# Fitting a helical minibinder to RimM

The target is ribosome maturation factor RimM from Bacteroidales, a protein that helps assemble the small ribosomal subunit.

The target sequence, which may be one domain of the protein: MILKSSVFPIGQVNKPHGVNGEMSFSFTSDIFDREAVPYFVFEIQGILVPFFLEEYRFKGSTTGLLKLEGVTTEEQARGFYGLTIYLPKKFLEKVETAEIELDYFAGFSLVDAEKGLLGVISEVDQTTENVLFVIPTKDDELLIPAGEEYIEDIDHEKKIIYVRLPEGLLDL

The starting design, a 66-residue minibinder: QPYVLSEDSYQIAVQLYELARAGQIDRAIAYFREQAEDIDDIRDYAVLARLFLALLREARERERRQ

In silico complex, binder last:
Amino acid sequence: MILKSSVFPIGQVNKPHGVNGEMSFSFTSDIFDREAVPYFVFEIQGILVPFFLEEYRFKGSTTGLLKLEGVTTEEQARGFYGLTIYLPKKFLEKVETAEIELDYFAGFSLVDAEKGLLGVISEVDQTTENVLFVIPTKDDELLIPAGEEYIEDIDHEKKIIYVRLPEGLLDL
Amino acid sequence: QPYVLSEDSYQIAVQLYELARAGQIDRAIAYFREQAEDIDDIRDYAVLARLFLALLREARERERRQ
């Protein structure tokens, strides 16, 4: 059984589209596309019911067309008018971890506990097995490992990452 | 591609159908809500939930015609 406390809303169904059970929908989050989620959840007659995605496509930045498994007629699609689209909260945990660690840190200042300001991260290099902060210098680039063991704190408002690097790391 | 319920989920479907046939809709609702807590397979749950909703719809249709 799917509990109401285990889901969160991401949009709603607007209207049927055509005669084969396709429907238009609007959304406030594109997490369903980024995570390639297998199903949406709807509340029907007091019961949270999963419906597996057959296909969907975007029509605008916050709108799309949706095809659900087992919804094959306009009459069936009409039963979804105005229903809120839910996702299980467990889908958030995967996205939150991956997204925050990658592109988000471009533009942050990197400050070392002993050496002070190292510079501004221009990009996050992921071409190797190790994720690296890339900081331009006047002659070259400084490559700083983005390992969790080195990060002491992150100020998201001021866009600062505080690190404590091993003393010999920067001499390479 | 017909999805095949597990044996336990199939027995739940049979019981729901029998309760609905007997006109015992409140008991069918209580039975579904109780059994749904123990369904671990999300596809089995999806099938049983949709079957249950179809049975409710048909029962309400019969009441309106009377």
């Amino acid at each position: 059984m799917i509990l109401k406390s285990s889901v969160f809303p991401i949009g709603q169904v607007n209207k049927p589209h055509g005669v084969n059970g396709e429907m238009s929908f609007s959304f406030t989050s594109d997490i369903f596309d980024r995570e390639a989620v297998p199903y949406f959840v709807f509340e029907i007659q007091g019961i949270l019911v999963p419906f597996f995605l057959e296909e969907y496509r975007f029509k605008g930045s916050t709108t799309g067309l949706l095809k659900l498994e087992g919804v094959t007629t306009e009459e069936q699609a009409r039963g979804f008018y105005g229903l809120t689209i839910y996702l299980p909260k467990k889908f958030l945990e995967k996205v939150e971890t991956a997204e925050i660690e990658l592109d988000y840190f471009a533009g942050f200042s990197l400050v070392d506990a002993e050496k002070g300001l190292l510079g501004v991260i221009s990009e996050v290099d992921q071409t190797t097995e190790n994720v690296l902060f890339v900081i331009p210098t006047k002659d070259d680039e400084l490559l700083i490992p983005a390992g969790e063991e080195y990060i002491e704190d992150i100020d998201h408002e001021k866009k600062i990452i505080y690190v404590r690097l091993p003393e010999g790391l920067l001499d390479l | 591609q017909p999805y095949v319920l597990s044996e336990d989920s199939y027995q739940i479907a049979v019981q729901l159908y029998e309760l609905a046939r007997a006109g015992q809709i409140d008991r069918a609702i209580a039975y579904f809500r109780e059994q749904a807590e123990d369904i671990d397979d999300i596809r089995d749950y999806a099938v049983l939930a949709r079957l249950f909703l179809a049975l409710l719809r048909e029962a309400r249709e019969r009441e309106r015609r009377q």

The site centres on RimM's largely hydrophobic strands and turn from Ile44 to Phe52, together with its Met1, Ile2, Tyr39 and Glu69. The binder lays helix 3 across the strands, while helix 2 meets target Met1 and Ile47.

Nothing here is measured: all structures and outcomes are computed predictions. Each step makes one or more replacements in the template, the best design so far, and is compared with it.

## Helix 2 and the middle of helix 3

What happens when binder Ala36 goes to Val? Predicted binding is essentially unchanged, and the template keeps Ala. Both residues rest against target Met1 from helix 2 and form a backbone-to-backbone hydrogen bond with it. That bond needs no particular side chain, and the extra methyl groups find no new partner.

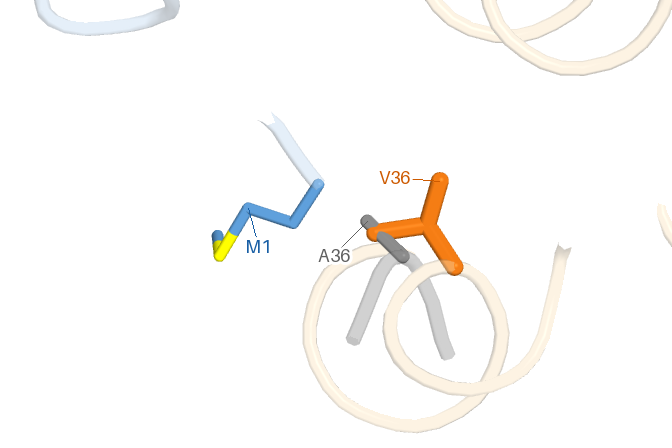
Binder Ala36 to Val beside target Met1, with the old side chain in gray, the new one in orange and the target in blue. Only one of the repeated predictions is pictured each time, with dashes for its possible hydrogen bonds; the text counts only contacts that most of the models share.

How about Arg33 to Tyr, a turn earlier on the same helix? Predicted binding is improved, and Tyr33 joins the template. The arginine only grazes target Met1 and Ile47, whereas the tyrosine settles against Met1. An aromatic ring probably makes a better partner for methionine than a flexible, charged chain does.

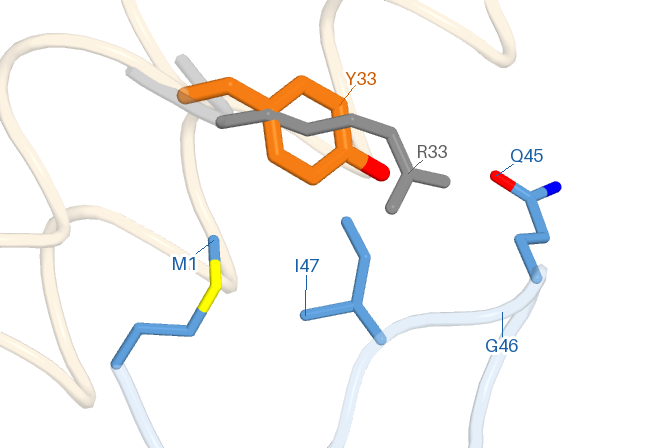
Binder Arg33 to Tyr, with target Met1, Gln45, Gly46 and Ile47.

What do Arg43 to Met, Ala46 to Lys, Ala49 to Tyr and Arg50 to His do together in helix 3? Predicted affinity is far lower, and none is kept. The original residues cover target Val49 through Phe52, with Arg43 forming a salt bridge to target Glu69. The variant cannot be placed reliably on RimM. Crowding where the alanines sat is plausible, but no single replacement can be blamed.

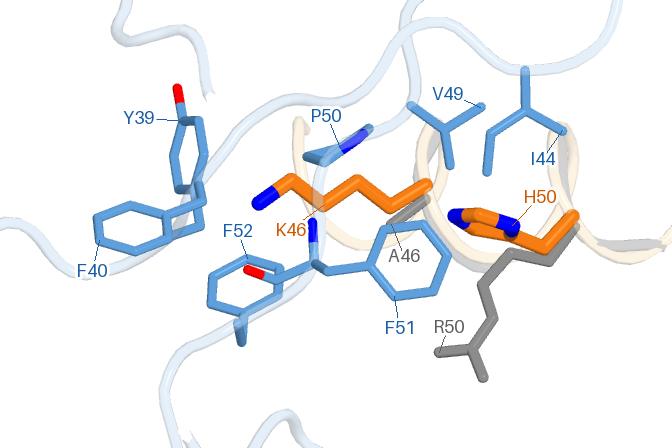
Binder Arg50 to His and Ala46 to Lys, overlaid on the template's pose near target Val49, Pro50, Phe51 and Phe52.

Back on helix 2, how does Ala36 to Lys fare? It is predicted to be deleterious, so Ala stays. Lysine retains both the backbone hydrogen bond and the packing with target Met1, but binder Tyr33 loses its own contact with that methionine. The long, charged chain may disturb its neighbour in a way that compact valine does not.

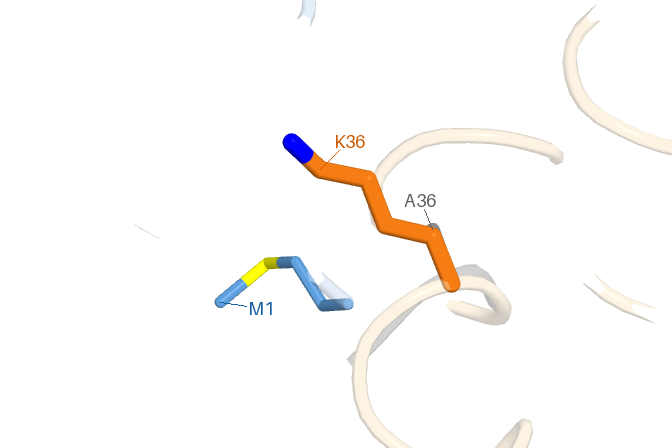
Binder Ala36 to Lys next to target Met1.

What does Arg50 to Gln do in helix 3? It is predicted to boost binding, and Gln50 is carried forward. Like arginine, glutamine lies against target Phe51, and it also hydrogen-bonds to the backbone of target Pro50. Binder Ala46 now reaches target Phe52, and binder Leu53 reaches target Val49, suggesting that the shorter side chain lets the helix sit more snugly.

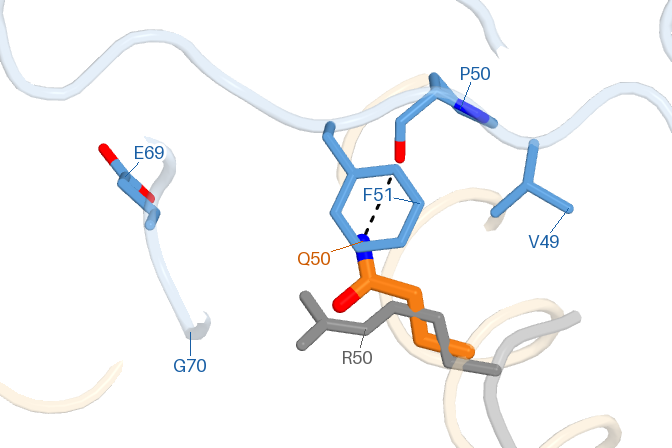
Binder Arg50 to Gln, with target Val49, Pro50, Phe51 and Glu69.

## Helix 3 along the strands

What comes of combining Ile42 to Met, Tyr45 to Ile, Gln50 to Met and Phe52 to Asn in the binder? Predicted binding is greatly reduced, and the template stands. No dependable bound arrangement emerges. The step alters the residue facing target Tyr39, removes rings that cover target Met1, Ile2, Pro50 and Ile47, and gives up two hydrogen-bonding side chains. Their separate costs are unknown.

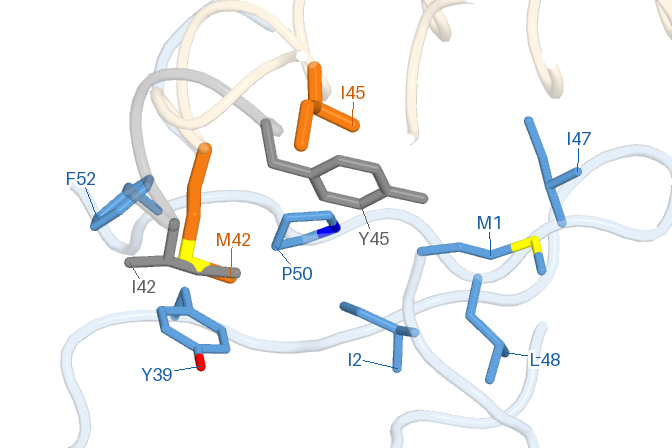
Binder Ile42 to Met and Tyr45 to Ile, with target Met1, Ile2, Tyr39 and Pro50.

And binder Ala49 to Val? This replacement is predicted to be about neutral and is not adopted. Either side chain touches the target's own Val49. Binder Tyr33 gains contact with target Ile47, but binder Tyr45 loses its hydrogen bond to the target Leu48 backbone, and binder Leu53 leaves target Val49. These changes may roughly cancel.

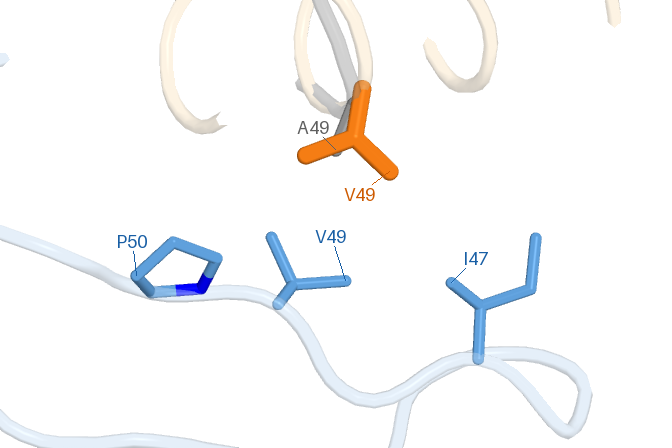
Binder Ala49 to Val, with target Ile47, Val49 and Pro50.

What is the effect of binder Arg43 to Asn? The variant is predicted to bind more weakly, so Arg remains. Arginine lies along target Phe52 and pairs with target Glu69. Short, neutral asparagine loses the salt bridge and scarcely reaches the ring, and a new contact between binder Tyr33 and target Ile47 apparently cannot compensate.

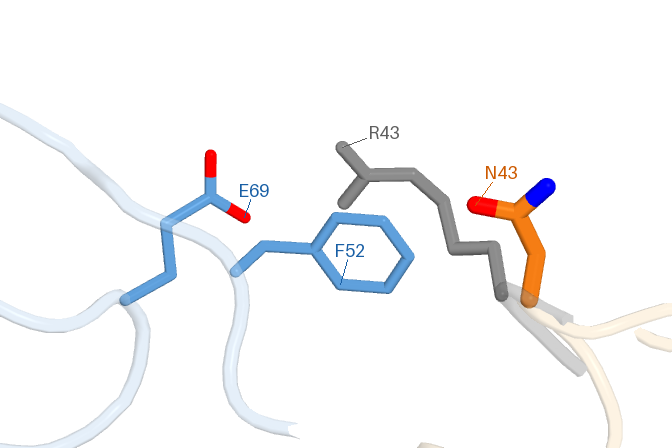
Binder Arg43 to Asn, with target Phe52 and Glu69.

Further along the helix, what about Leu53 to Pro? Predicted affinity is lower, and the template keeps Leu. Proline still meets target Ile44 and Gln45, though not Val49. Further away, binder Ile42 loses contact with target Pro50, and binder Arg60 loses a hydrogen bond to target Gln45. Proline lacks the backbone NH that a helix relies on, so distortion could explain these distant effects.

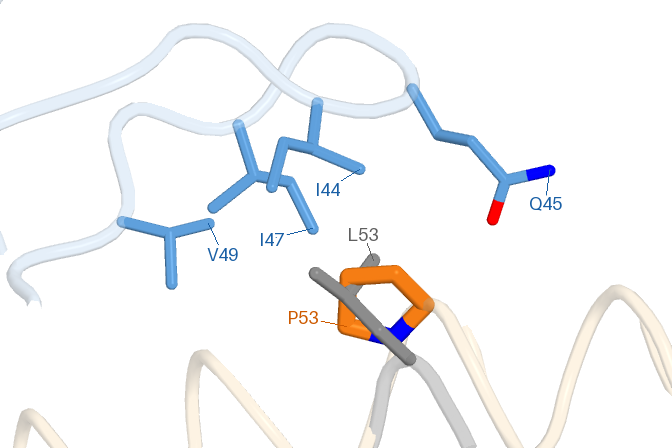
Binder Leu53 to Pro, with target Ile44, Gln45, Ile47 and Val49.

How does the binder respond to Ile42 to Asn? The replacement is predicted to diminish binding and is dropped. Isoleucine spans target Tyr39 and Pro50, while asparagine keeps only Tyr39, and binder Tyr45 loses its bond to target Leu48. Binder Leu56, Arg57 and Arg60 pick up contacts at target Ile47 or Gln45, but a polar amide seems poorly suited to the hydrophobic patch it faces.

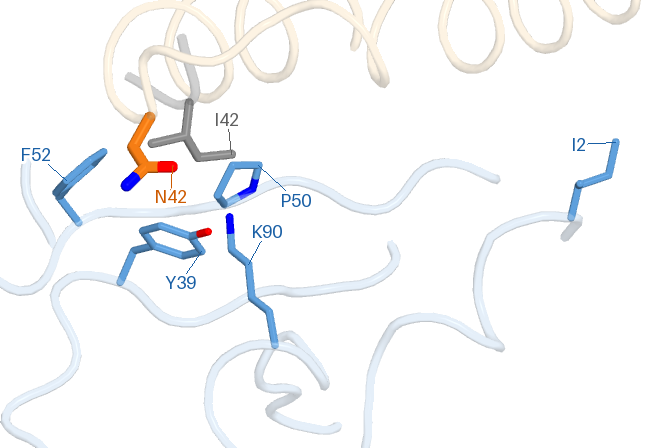
Binder Ile42 to Asn, with target Ile2, Tyr39, Pro50 and Phe52.

What if the binder takes Glu37 to Arg in helix 2, plus Arg43 to Val, Ala49 to Pro and Phe52 to Ile in helix 3? The set is predicted to be strongly deleterious and is discarded. No trustworthy complex is modelled. Glu37 hardly contacts target Met1, so likelier causes are the missing salt bridge to target Glu69, a mid-helix proline over target Val49, or the loss of the ring on target Ile47.

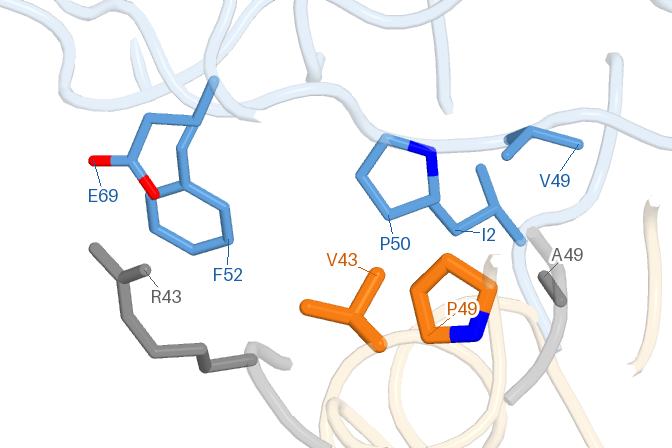
Binder Arg43 to Val and Ala49 to Pro, overlaid on the template's pose near target Val49, Pro50, Phe52 and Glu69.

Where does binder Arg43 to Glu lead? Predicted binding is reduced, and Arg stays. Glutamate preserves the packing against target Phe52, and binder Tyr33 gains target Ile47, but the salt bridge is gone and a negative charge now sits near target Glu69. Together with the asparagine result, this suggests that the charge pair itself matters.

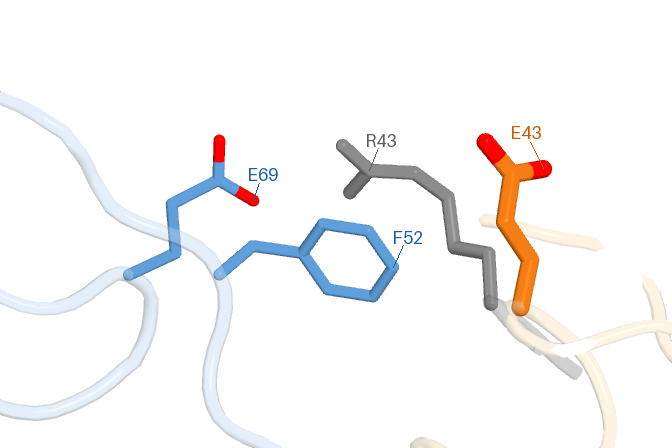
Binder Arg43 to Glu, with target Phe52 and Glu69.

How do Ile42 to Phe, Arg43 to Gln, Tyr45 to Arg and Arg60 to Lys fare together in the binder? The variant is predicted to bind far more weakly and is set aside. Its position on RimM is too uncertain to read contacts from. The original residues supply packing around target Met1, Tyr39 and Pro50, the bridge to Glu69, and hydrogen bonds to Leu48 and Gln45, so several losses may add up.

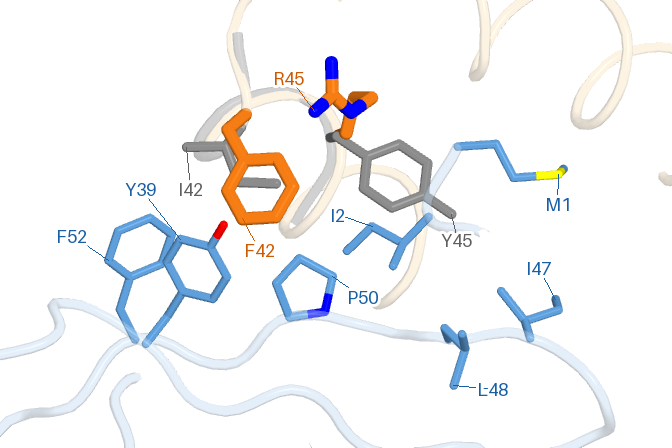
Binder Ile42 to Phe and Tyr45 to Arg, with target Met1, Tyr39, Leu48 and Pro50.

## Around target Gln45, Ile47 and Val49

What does binder Phe52 to Tyr change? Predicted affinity is higher, and Tyr52 enters the template. Either ring rests on target Ile47, but binder Tyr33 and Leu53 now gather on that residue too. No hydrogen bond to the target appears for the added hydroxyl, so the gain may come from fuller packing around Ile47.

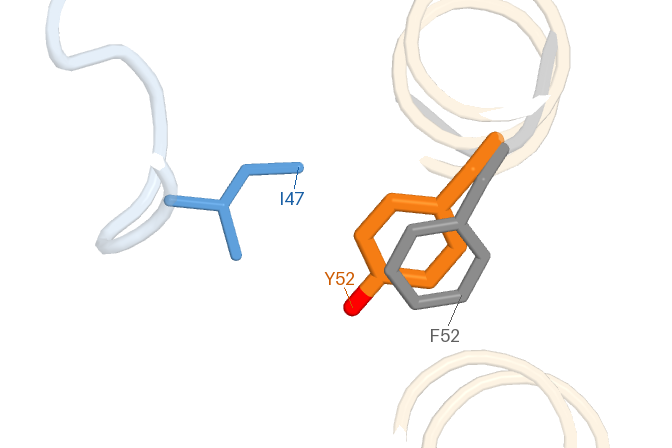
Binder Phe52 to Tyr beside target Ile47.

Near the end of helix 3, what about Arg60 to Lys? Predicted binding is practically unchanged, so Arg is retained. In this template the arginine only brushes target Gln45. Lysine hydrogen-bonds to it, while binder Leu53 loses contact with target Ile47, perhaps offsetting any gain.

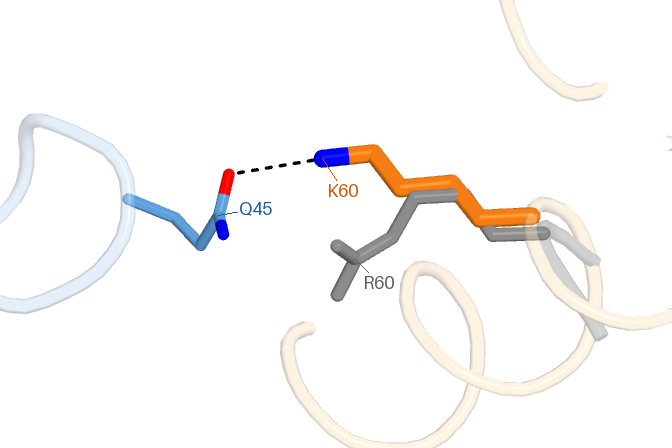
Binder Arg60 to Lys beside target Gln45.

What follows from Ala28 to Leu in helix 2, with Leu53 to Val, Arg57 to Ala and Glu58 to Gly in helix 3? The combination is predicted to be beneficial, and all four enter the template. Val53 keeps target Ile44, Gln45 and Ile47 but gives up Val49. Ala57 just skims target Gln45, where arginine had no stable contact, and positions 28 and 58 have none before or after.

Elsewhere, binder Phe32, Ile42 and Leu56 gain target Met1, Phe52 and Gln45 respectively, while binder Tyr45 loses its bond to target Leu48. The helices may have resettled, but the contacts do not reveal which replacement helps.

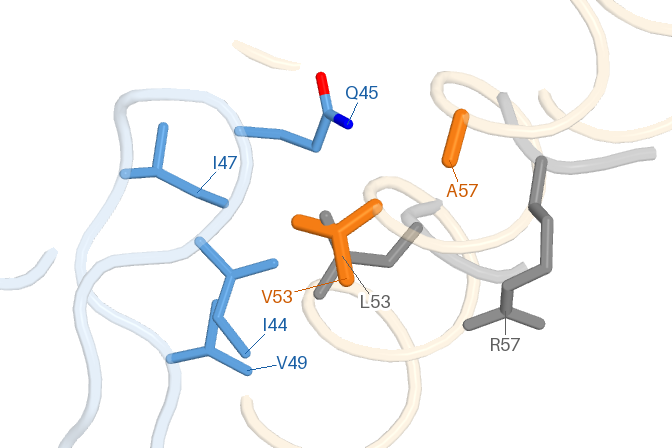
Binder Leu53 to Val and Arg57 to Ala, with target Ile44, Gln45, Ile47 and Val49.

How does the binder do with Phe32 to Leu, Tyr33 to Leu, Ile42 to Ala and Tyr52 to Trp? Predicted binding is sharply reduced, and none is adopted. Both helix 2 rings cover target Met1 and Ile47 in the template, whereas Leu32 only grazes Ile47 and Leu33 holds Met1 alone. Ala42 hardly reaches target Tyr39 and Phe52. Trp52 adds target Gln45 to its Ile47 contact, but binder Val53 loses Ile47. Thinner hydrophobic packing overall is the likely cause.

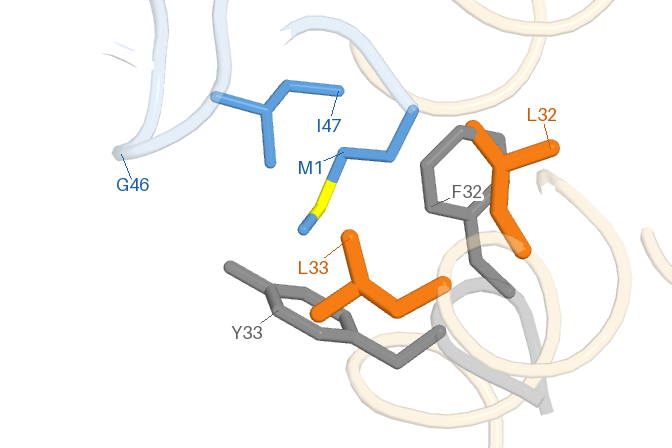
Binder Tyr33 to Leu and Phe32 to Leu, with target Met1, Gly46 and Ile47.

What does binder Ala49 to Tyr do alone? Predicted affinity is far lower, and Ala stays. Alanine touches only target Val49, while tyrosine also reaches Ile44 and Phe51, but the binder shifts. Its Phe32 loses target Met1 and Ile47, and its Tyr33 trades Met1 for a hydrogen bond to the target Gln45 backbone. Although binder Glu37 picks up Met1, the ring seems too bulky for this closely fitted spot.

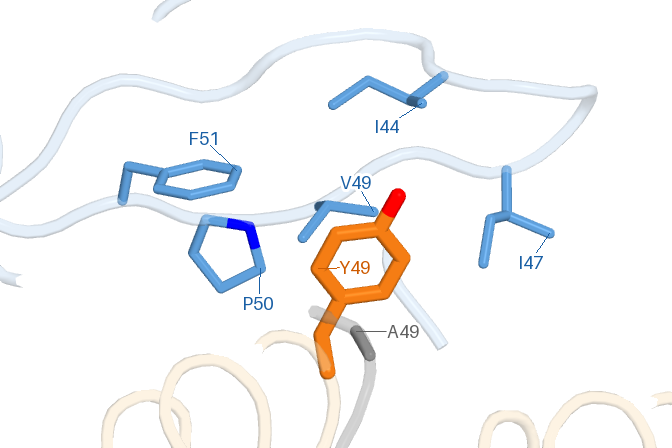
Binder Ala49 to Tyr, with target Ile44, Ile47, Val49 and Phe51.

## The whole interface

The best design carries Ala28 to Leu, Arg33 to Tyr, Arg50 to Gln, Phe52 to Tyr, Leu53 to Val, Arg57 to Ala and Glu58 to Gly. Its predicted binding is greatly improved over the start, and its interface is modelled with confidence.

Its sequence: QPYVLSEDSYQIAVQLYELARAGQIDRLIAYFYEQAEDIDDIRDYAVLAQLYVALLAGARERERRQ

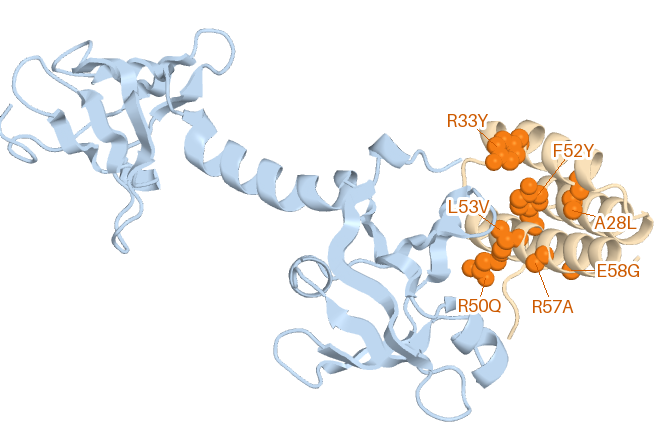
The final complex, with RimM in pale blue, the binder in pale orange and side chains that differ from the start as orange spheres.

The predictions favor aromatic binder residues around target Met1 and Ile47: Phe32 and Tyr33 touch both, Tyr52 covers Ile47, and Tyr45 spans Met1, Ile2 and Pro50. Of these, only Tyr33 and Tyr52 are supported by single replacements. Along helix 3, the predictions favor hydrophobic Ile42 against target Tyr39, positive Arg43 beside target Glu69, and Gln50 bonding to the target Pro50 backbone. Small residues suit the closest approach to the strands, with Ala at binder position 46 and Ala or Val at 49, while an aliphatic residue at 53 covers target Ile44.

The binder choices that the predictions disfavor are Lys at 36, a polar amide at 42, loss of the positive charge at 43, a bulky ring at 49 and proline within helix 3.